# Nanobody substitutions at the surface of a DUF952 protein

Target, a DUF952 domain-containing protein from Alphaproteobacteria: MMQGPVIHKILPQDVHDQMSNRGEFVGWRDDLDDGFIHCSTTPQLAGTLAKHFEGFDRLVLLSFDAAILPGVTWETSRNNMQFPHIYGPLDLTKAFSTQLLIRGDDGQFAMPEDLA

Starting nanobody (VHH): EVQLVESGGGLVEAGGSLRLSCVASGLTGRRYGMAWFRQVPGQEREFVSHITFSGRYTYYADSVKGRFTISRDNAKNAMYLQMNELKPDDTAVYYCAAVLFLWAPPDVESIYAFWGQGTQVTVSS

Computed backbone of the complex, before any changes:
């Protein structure tokens, strides 16, 4: 039963595979530089993929109920939009969905319909 | 042996400006956020401002927004606070602080593992 808004974390497959065995994720790339875990809402996913994942063909999309996660804070980021930021580690085992995103022949990731 | 050393405090007339500096040592190779807190004797420490290691995110207490600007230069392991339009209410000891991981929002004092000794700022009317 979902209690809050859906938020997502996108990781390269190798990063996900390395981290999933530990159950605790403290960040990668910009998360480490900014000191919090960057997440996206469903409408924000296309922008996140375009701006931050151009060089990747295979990514893992983890989806969470924000209401069950500790430390979710909504903060203004680029373009004056509110983005979900997690202060603290993220337990990857709490994802209610883990999906592989594969870049298609048109150069776009095919988004699962149940996310829209 | 992490050390944070503040400088730049002093006496200034209301409406004036000061620039505080904080130099960190012992954190080479790590990513760390930095903040300024201030304290008036007999009161709890008050959050002033925070800057992430990347510099992409800055945070300010409402009382200083628009007047204070935080910045950092990671090549020098330094953080700065430009304080403009100073008011007598800004009089306090200003502390530099650093945090390796933000397990709470940056205005929460208890997440900061390293602190400087403070520099006095006195604003006369």
């Amino acid at each position: 039963m979902m209690q809050g808004p859906v938020i997502h974390k996108i990781l390269p497959q190798d990063v996900h595979d390395q981290m999933s065995n530990r159950g605790e994720f403290v960040g990668w790339r910009d998360d480490l530089d900014d000191g919090f875990i960057h997440c996206s809402t469903t409408p924000q996913l296309a922008g996140t993929l375009a701006k931050h994942f151009e060089g990747f063909d295979r990514l893992v999309l983890l989806s969470f109920d924000a209401a069950i996660l500790p430390g979710v804070t909504w903060e203004t980021s680029r373009n004056n939009m509110q983005f979900p930021h997690i202060y603290g580690p993220l337990d990857l085992t709490k994802a209610f969905s883990t999906q592989l995103l594969i870049r298609g022949d048109d150069g776009q990731f095919a988004m699962p319909e149940d996310l829209a | 042996e992490v050390q944070l050393v503040e400088s730049g405090g002093g006496l200034v007339e209301a409406g004036g400006s000061l620039r505080l500096s904080c130099v960190a040592s012992g954190l080479t190779g790590r990513r760390y956020g930095m903040a300024w807190f201030r304290q008036v004797p007999g009161q709890e420490r008050e959050f002033v401002s925070h800057i992430t290691f990347s510099g992409r995110y800055t945070y300010y207490a409402d009382s200083v927004k628009g007047r204070f600007t935080i910045s950092r230069d990671n090549a020098k392991n330094a953080m700065y606070l430009q304080m403009n339009e100073l008011k007598p209410d800004d009089t306090a000891v200003y502390y530099c602080a650093a945090v390796l991981f933000l397990w709470a929002p940056p205005d929460v004092e208890s997440i900061y593992a390293f602190w400087g000794q403070g520099t006095q700022v006195t604003v006369s009317s």

The site on the target included an acidic helical patch (D30, L32, D33, D34), strand residues T73, E75, S77 and H85, and loop residues V26, G35, F36, H38, Y87, G88 and P89. Numbering runs sequentially along each chain and follows no antibody scheme. All structures and binding effects described here were predicted by computation, and none was measured.

In the starting model, CDR1 and CDR2 faced the acidic patch. Binder R31 lay against target L32 and formed a salt bridge with D33, while binder R56 paired with target D30 and D34. Binder T52, F53 and S54 gathered around target D33 and D34. Binder Y57 spread across target D34, F36, H38 and H85 and hydrogen-bonded to S77.

The other side of the interface centred on target Y87, which shared a hydrogen bond with binder Y59 and touched L102, P105 and P106 of CDR3. Nearby, binder F101 covered target V26, G88 and P89. Each variant was built from and compared with the incumbent, the best design up to that point.

## The CDR3 prolines and the CDR2 loop

Variant 1 combined A104P and P105V in CDR3, and predicted binding was weaker than for the starting design. Binder A104 had only grazed target Y87, whereas P105 had rested against it. The variant could not be placed reliably on the target, so its new contacts were unknown. Proline restricts the backbone, and moving it one position earlier may have reshaped the loop beside Y87. Neither substitution was kept.

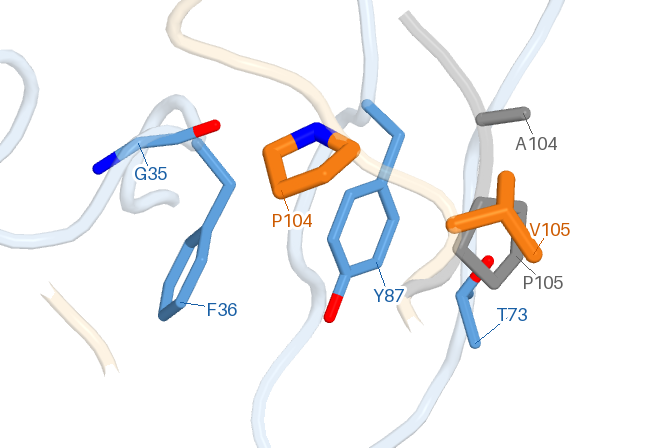
A104P and P105V laid onto the earlier design's pose, with old side chains in gray, new ones in orange and target G35, F36, T73 and Y87 in blue. The close-ups each come from a single predicted structure, whose polar contacts are dashed; the description keeps to bonds found in a majority of the models.

With F53L in CDR2 and P106T in CDR3, variant 2 had reduced predicted binding. The backbone of binder F53 had hydrogen-bonded to that of target D33, and binder P106 had leaned on target Y87. No dependable arrangement emerged for the new complex. Both sides of the interface had been altered at once, so the loss could not be assigned to either, and the starting design remained the incumbent.

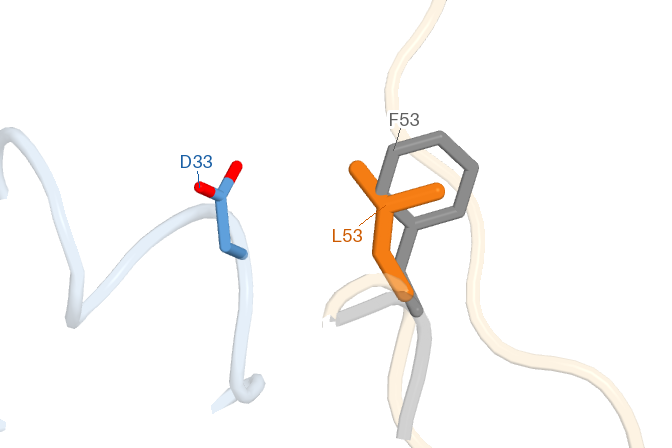
Binder F53L beside target D33.

## CDR2 at target D33 and D34

Variant 3 carried T52V alone, and predicted binding improved. Both the old threonine and the new valine sat against target D34, so the contacts did not explain the gain. The two side chains are similar in size and both branch at the beta carbon, but valine has a methyl in place of the hydroxyl. One possibility was that the hydroxyl had been partly buried without a good partner. T52V was carried forward in the new incumbent.

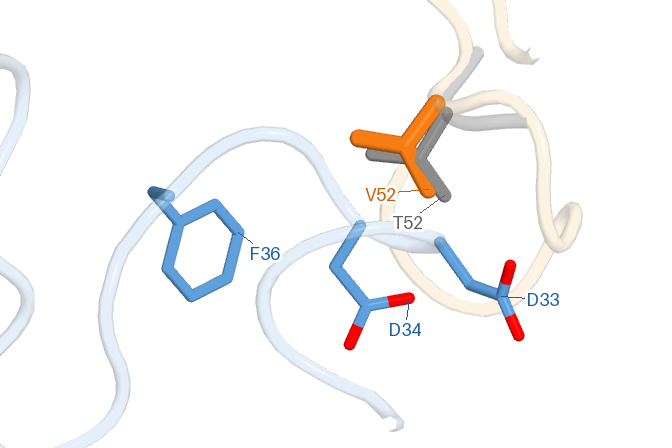
Binder T52V with target D33, D34 and F36.

S54D, in variant 4, was predicted to diminish binding sharply. Binder S54 had nestled against target D33, sharing a backbone hydrogen bond with it, and had also hydrogen-bonded to target D34. With aspartate there, the modelling gave no trustworthy complex. A serine hydroxyl can donate a hydrogen bond to a carboxylate, whereas a charged aspartate side chain cannot and would probably be repelled by these acidic neighbours. The incumbent kept its serine.

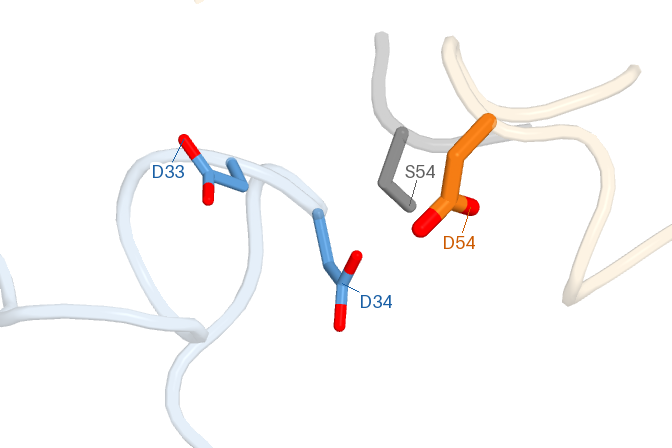
Binder S54D next to target D33 and D34.

## CDR2 and the CDR3 surface around target Y87

Variant 5 paired F53L with P105F, and predicted binding was much weaker. In the incumbent, binder F53 by now only brushed target D33, while P105 still lay against target Y87. The variant's position on the target was too uncertain to read contacts from. F53L had appeared in both this variant and variant 2, but never alone, so its share of the loss was unresolved. The pair was discarded.

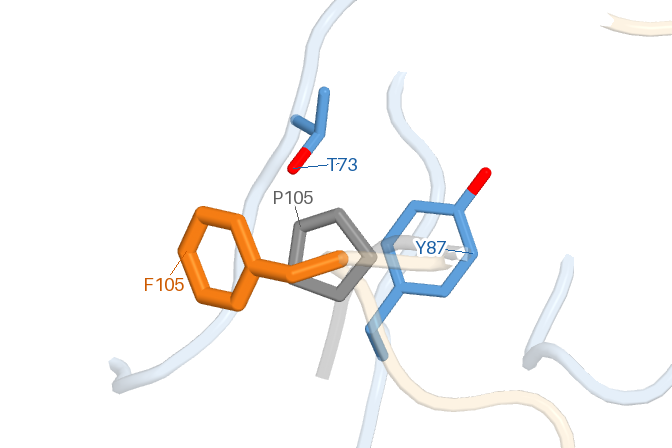
Binder P105F laid onto the earlier design's pose, near target T73 and Y87.

S54A and P105L together, in variant 6, were expected to reduce affinity. Binder A54 retained the backbone hydrogen bond and close contact with target D33 but, lacking a hydroxyl, lost the hydrogen bond to D34. Binder L105 reached target T73 as well as Y87. Elsewhere in CDR3, F101 came away from target V26 and G88, and binder W103 met G88 instead. The missing hydrogen bond or the shifted loop could each have outweighed the added contacts. The incumbent stood.

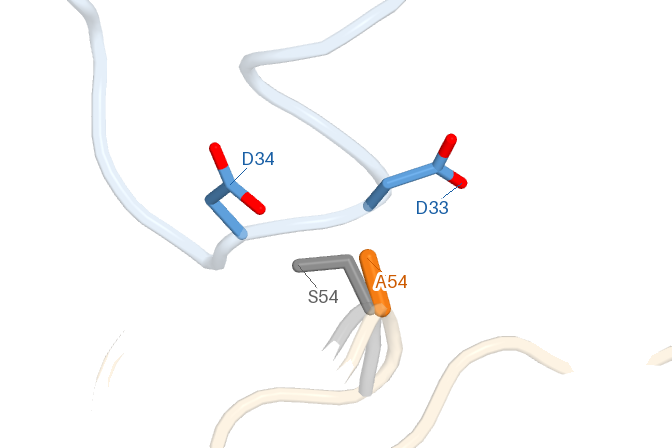
Binder S54A alongside target D33 and D34.

Variant 7 introduced L102F, which left predicted binding essentially unchanged. Like leucine, phenylalanine lay against target G35 and Y87 and made a backbone hydrogen bond with target G88, although neighbouring binder F101 lost its contact with G88. The position seemed to have room for a larger hydrophobic side chain without profiting from the ring. L102 stayed in the incumbent.

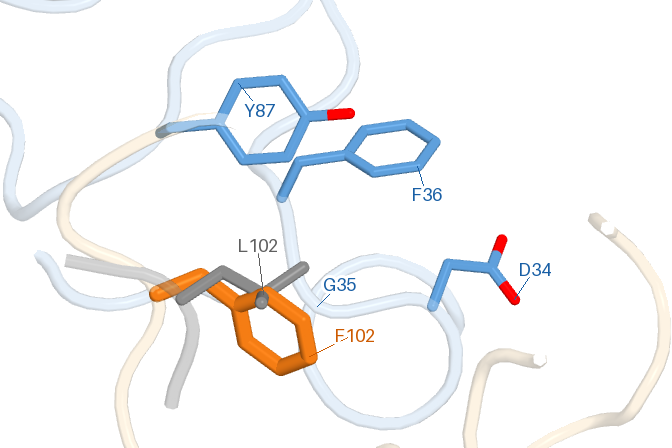
Binder L102F among target D34, G35, F36 and Y87.

For variant 8, with F53W and P105Y, predicted binding was stronger. Where F53 had made only glancing contact, binder W53 settled against target D33 and formed the backbone hydrogen bond seen in the starting model. Binder Y105 maintained contact with target Y87 and added a hydrogen bond to target E75, a good match for a tyrosine hydroxyl. Binder Y59 also came to rest against Y87. Either substitution could have supplied the gain, and both joined T52V in the incumbent.

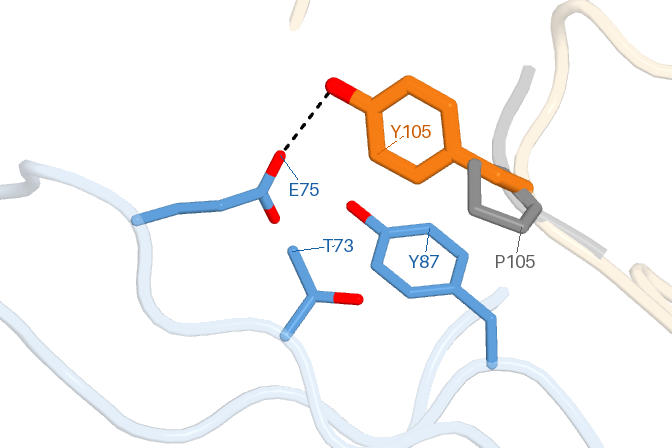
Binder P105Y with target T73, E75 and Y87.

Variant 9 brought in V52D and W103K, and predicted binding was greatly reduced. Binder V52 had touched target D34, and in this incumbent binder W103 had lain against target P89. No reliable placement was found for the variant. Aspartate at 52 would have put like charges side by side, while lysine at 103 removed an aromatic face suited to a proline ring. Either was a plausible cause, and neither substitution was retained.

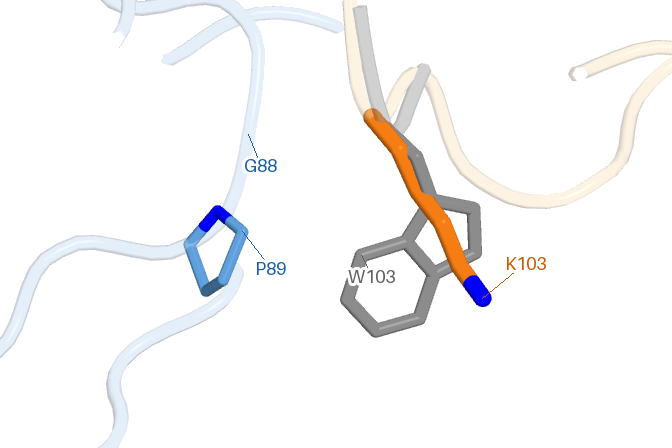
Binder W103K laid onto the earlier design's pose, beside target G88 and P89.

Variant 10, which combined L102M with the reversion Y105P, was predicted to boost binding. Binder M102 preserved leucine's contacts with target G35 and Y87 and the backbone hydrogen bond to G88. The restored P105 still met target Y87 but gave up the hydrogen bond to E75. Packing between binder Y59 and target Y87 was also lost, as was that between binder W103 and target P89.

The contacts therefore did not account for the improvement. Flexible methionine may have fitted the surface more closely, or proline may have steadied the loop. This variant became the incumbent, carrying T52V, F53W and L102M.

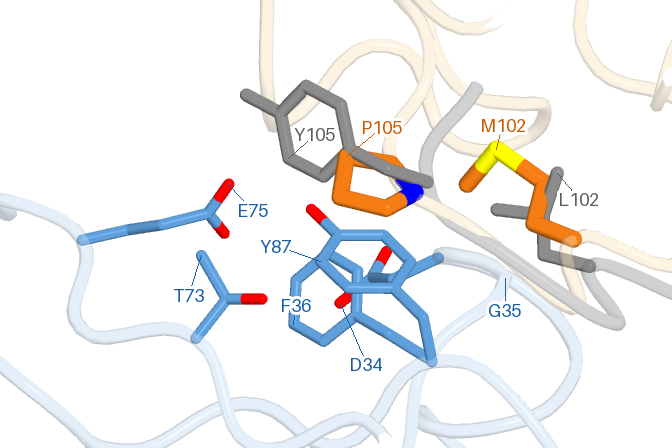
Binder L102M and Y105P with target D34, G35, F36, T73, E75 and Y87.

## The binder's aromatic side chains and their neighbours

V52A and Y57L made predicted binding far weaker in variant 11. Binder A52 still touched target D34. Binder Y57 had spanned target D34, F36, H38 and H85, but leucine reached only D34 and F36. Binder R31 and S54 also lost their packing against target D33, and S54 its backbone hydrogen bond. Shrinking both side chains appeared to have uncovered the histidines and loosened the fit at the acidic patch. The incumbent was retained.

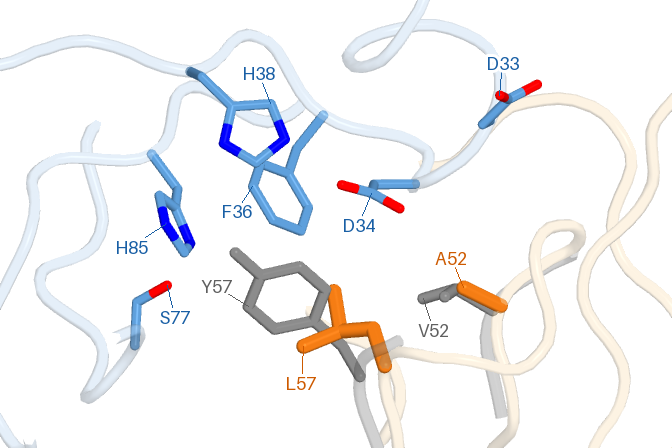
Binder Y57L and V52A with target D33, D34, F36, H38, S77 and H85.

Variant 12 contained F101L and P105F and was expected to reduce affinity substantially. Binder F101 had covered target V26, G88 and P89, whereas L101 held no persistent contact with the target. Binder F105 touched target T73 in addition to Y87. Losing the ring at 101 offered a ready explanation, but P105F had also been present in the large predicted loss of variant 5 and could have contributed. Both substitutions were dropped.

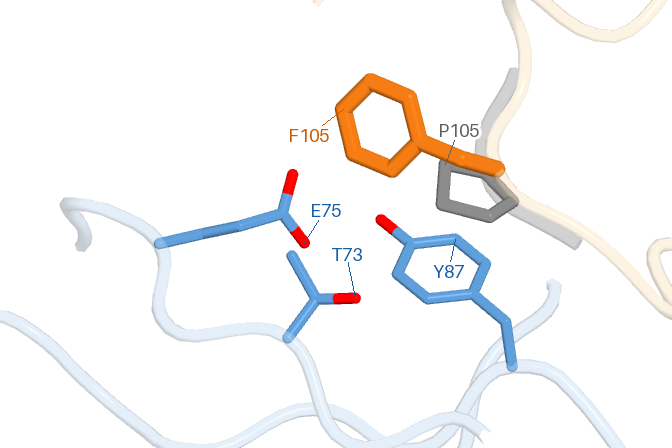
Binder P105F near target T73, E75 and Y87.

In variant 13, W53E and P105S were predicted to diminish binding markedly. Binder E53 kept the close contact and backbone hydrogen bond with target D33, but brought a negative charge to the acidic patch. Binder S105 only skimmed target T73 and Y87, where proline had sat firmly against Y87. Charge repulsion, a looser CDR3 or both may have been responsible. The incumbent did not change.

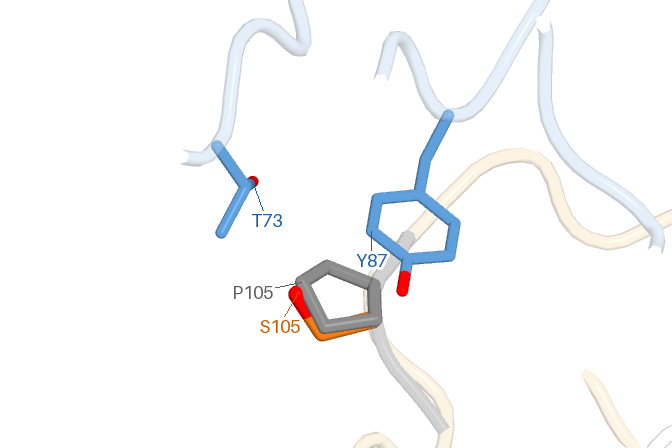
Binder P105S beside target T73 and Y87.

## CDR2 between the acidic patch and the target histidines

Variant 14 joined S54A to Y57W, and predicted binding was reduced. Binder W57 covered target D34, F36, H38 and H85, as tyrosine had. Binder A54 held on to target D33 but again lacked the hydrogen bond to D34. The parallel with variant 6 suggested that the serine hydroxyl mattered, although S54A was never tested alone and the bulkier tryptophan may have had its own cost. The variant was set aside.

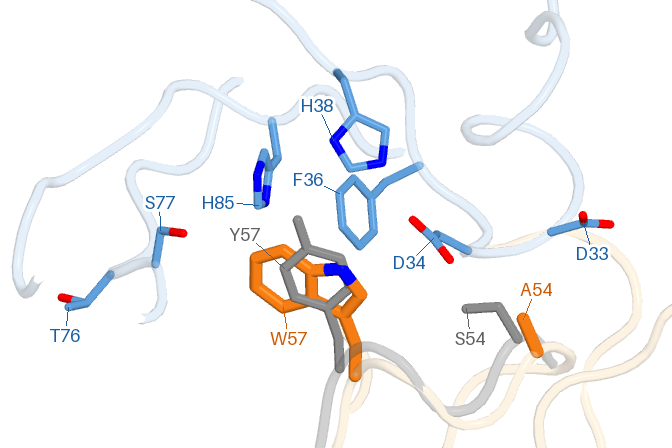
Binder Y57W and S54A with target residues including D33, D34, F36, H38 and H85.

V52P, the only substitution in variant 15, gave weaker predicted binding. Proline touched target D34 as valine had, but binder Y57 lost its contact with target H85. Proline removes the backbone NH and limits backbone angles, so it may have bent CDR2 enough to displace the tyrosine. V52 was kept.

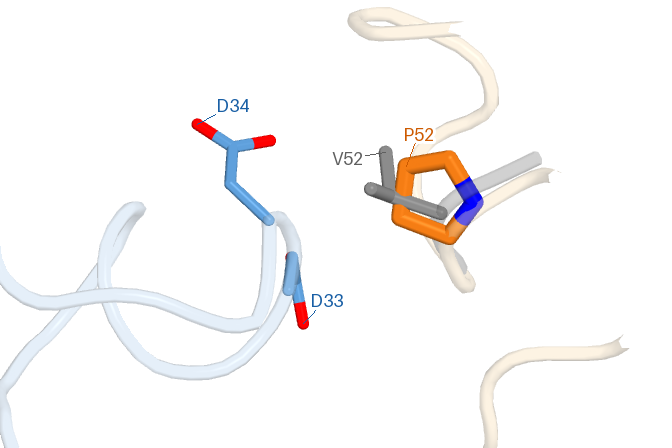
Binder V52P next to target D33 and D34.

## The whole interface

The best design overall was variant 10, which differed from the start by T52V, F53W and L102M. Its predicted binding was much stronger than that of the starting nanobody, and its interface was modelled with confidence.

Final nanobody: EVQLVESGGGLVEAGGSLRLSCVASGLTGRRYGMAWFRQVPGQEREFVSHIVWSGRYTYYADSVKGRFTISRDNAKNAMYLQMNELKPDDTAVYYCAAVLFMWAPPDVESIYAFWGQGTQVTVSS

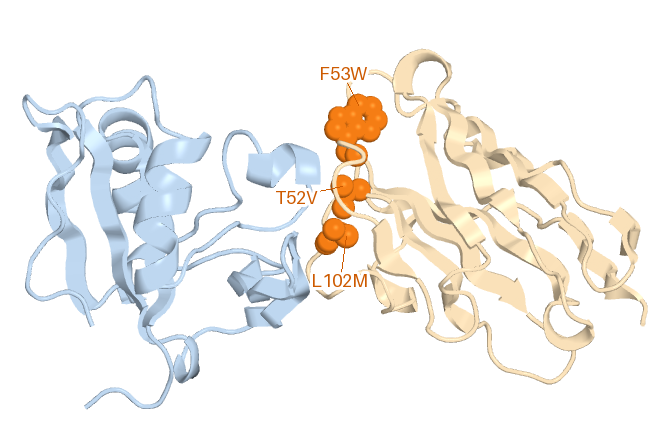
The whole final complex, with the target in pale blue, the binder in pale orange and the side chains that differ from the start as orange spheres.

At the target's acidic patch, the predictions favored a binder offering positive charges and hydrogen-bond donors. Binder R31 and R56 supplied the salt bridges, though neither was varied, and S54 supplied a small hydroxyl-bearing side chain for target D34. Valine was preferred to threonine and proline at binder position 52, and T52V was the only gain traced to a single substitution. The best design also had tryptophan at 53 against target D33, and an aromatic side chain at 57 long enough to reach target H38 and H85.

Around target Y87, G88 and P89, the predictions favored a hydrophobic CDR3, with phenylalanine at 101, a sizeable nonpolar residue at 102 (methionine in the best design) and prolines at 105 and 106. Binder Y59, never varied, added a hydrogen bond to target Y87. Tyrosine was the only replacement for P105 found in a variant with improved predicted binding, and reaching target T73 from that position never accompanied a gain.

Above all, the predictions argued against acidic residues at binder positions 52 to 54: every variant carrying one fared far worse, although only S54D was tested alone. On the less direct evidence of paired substitutions, they also disfavored shrinking Y57 or F101 to leucine, removing the S54 hydroxyl and placing phenylalanine at 105.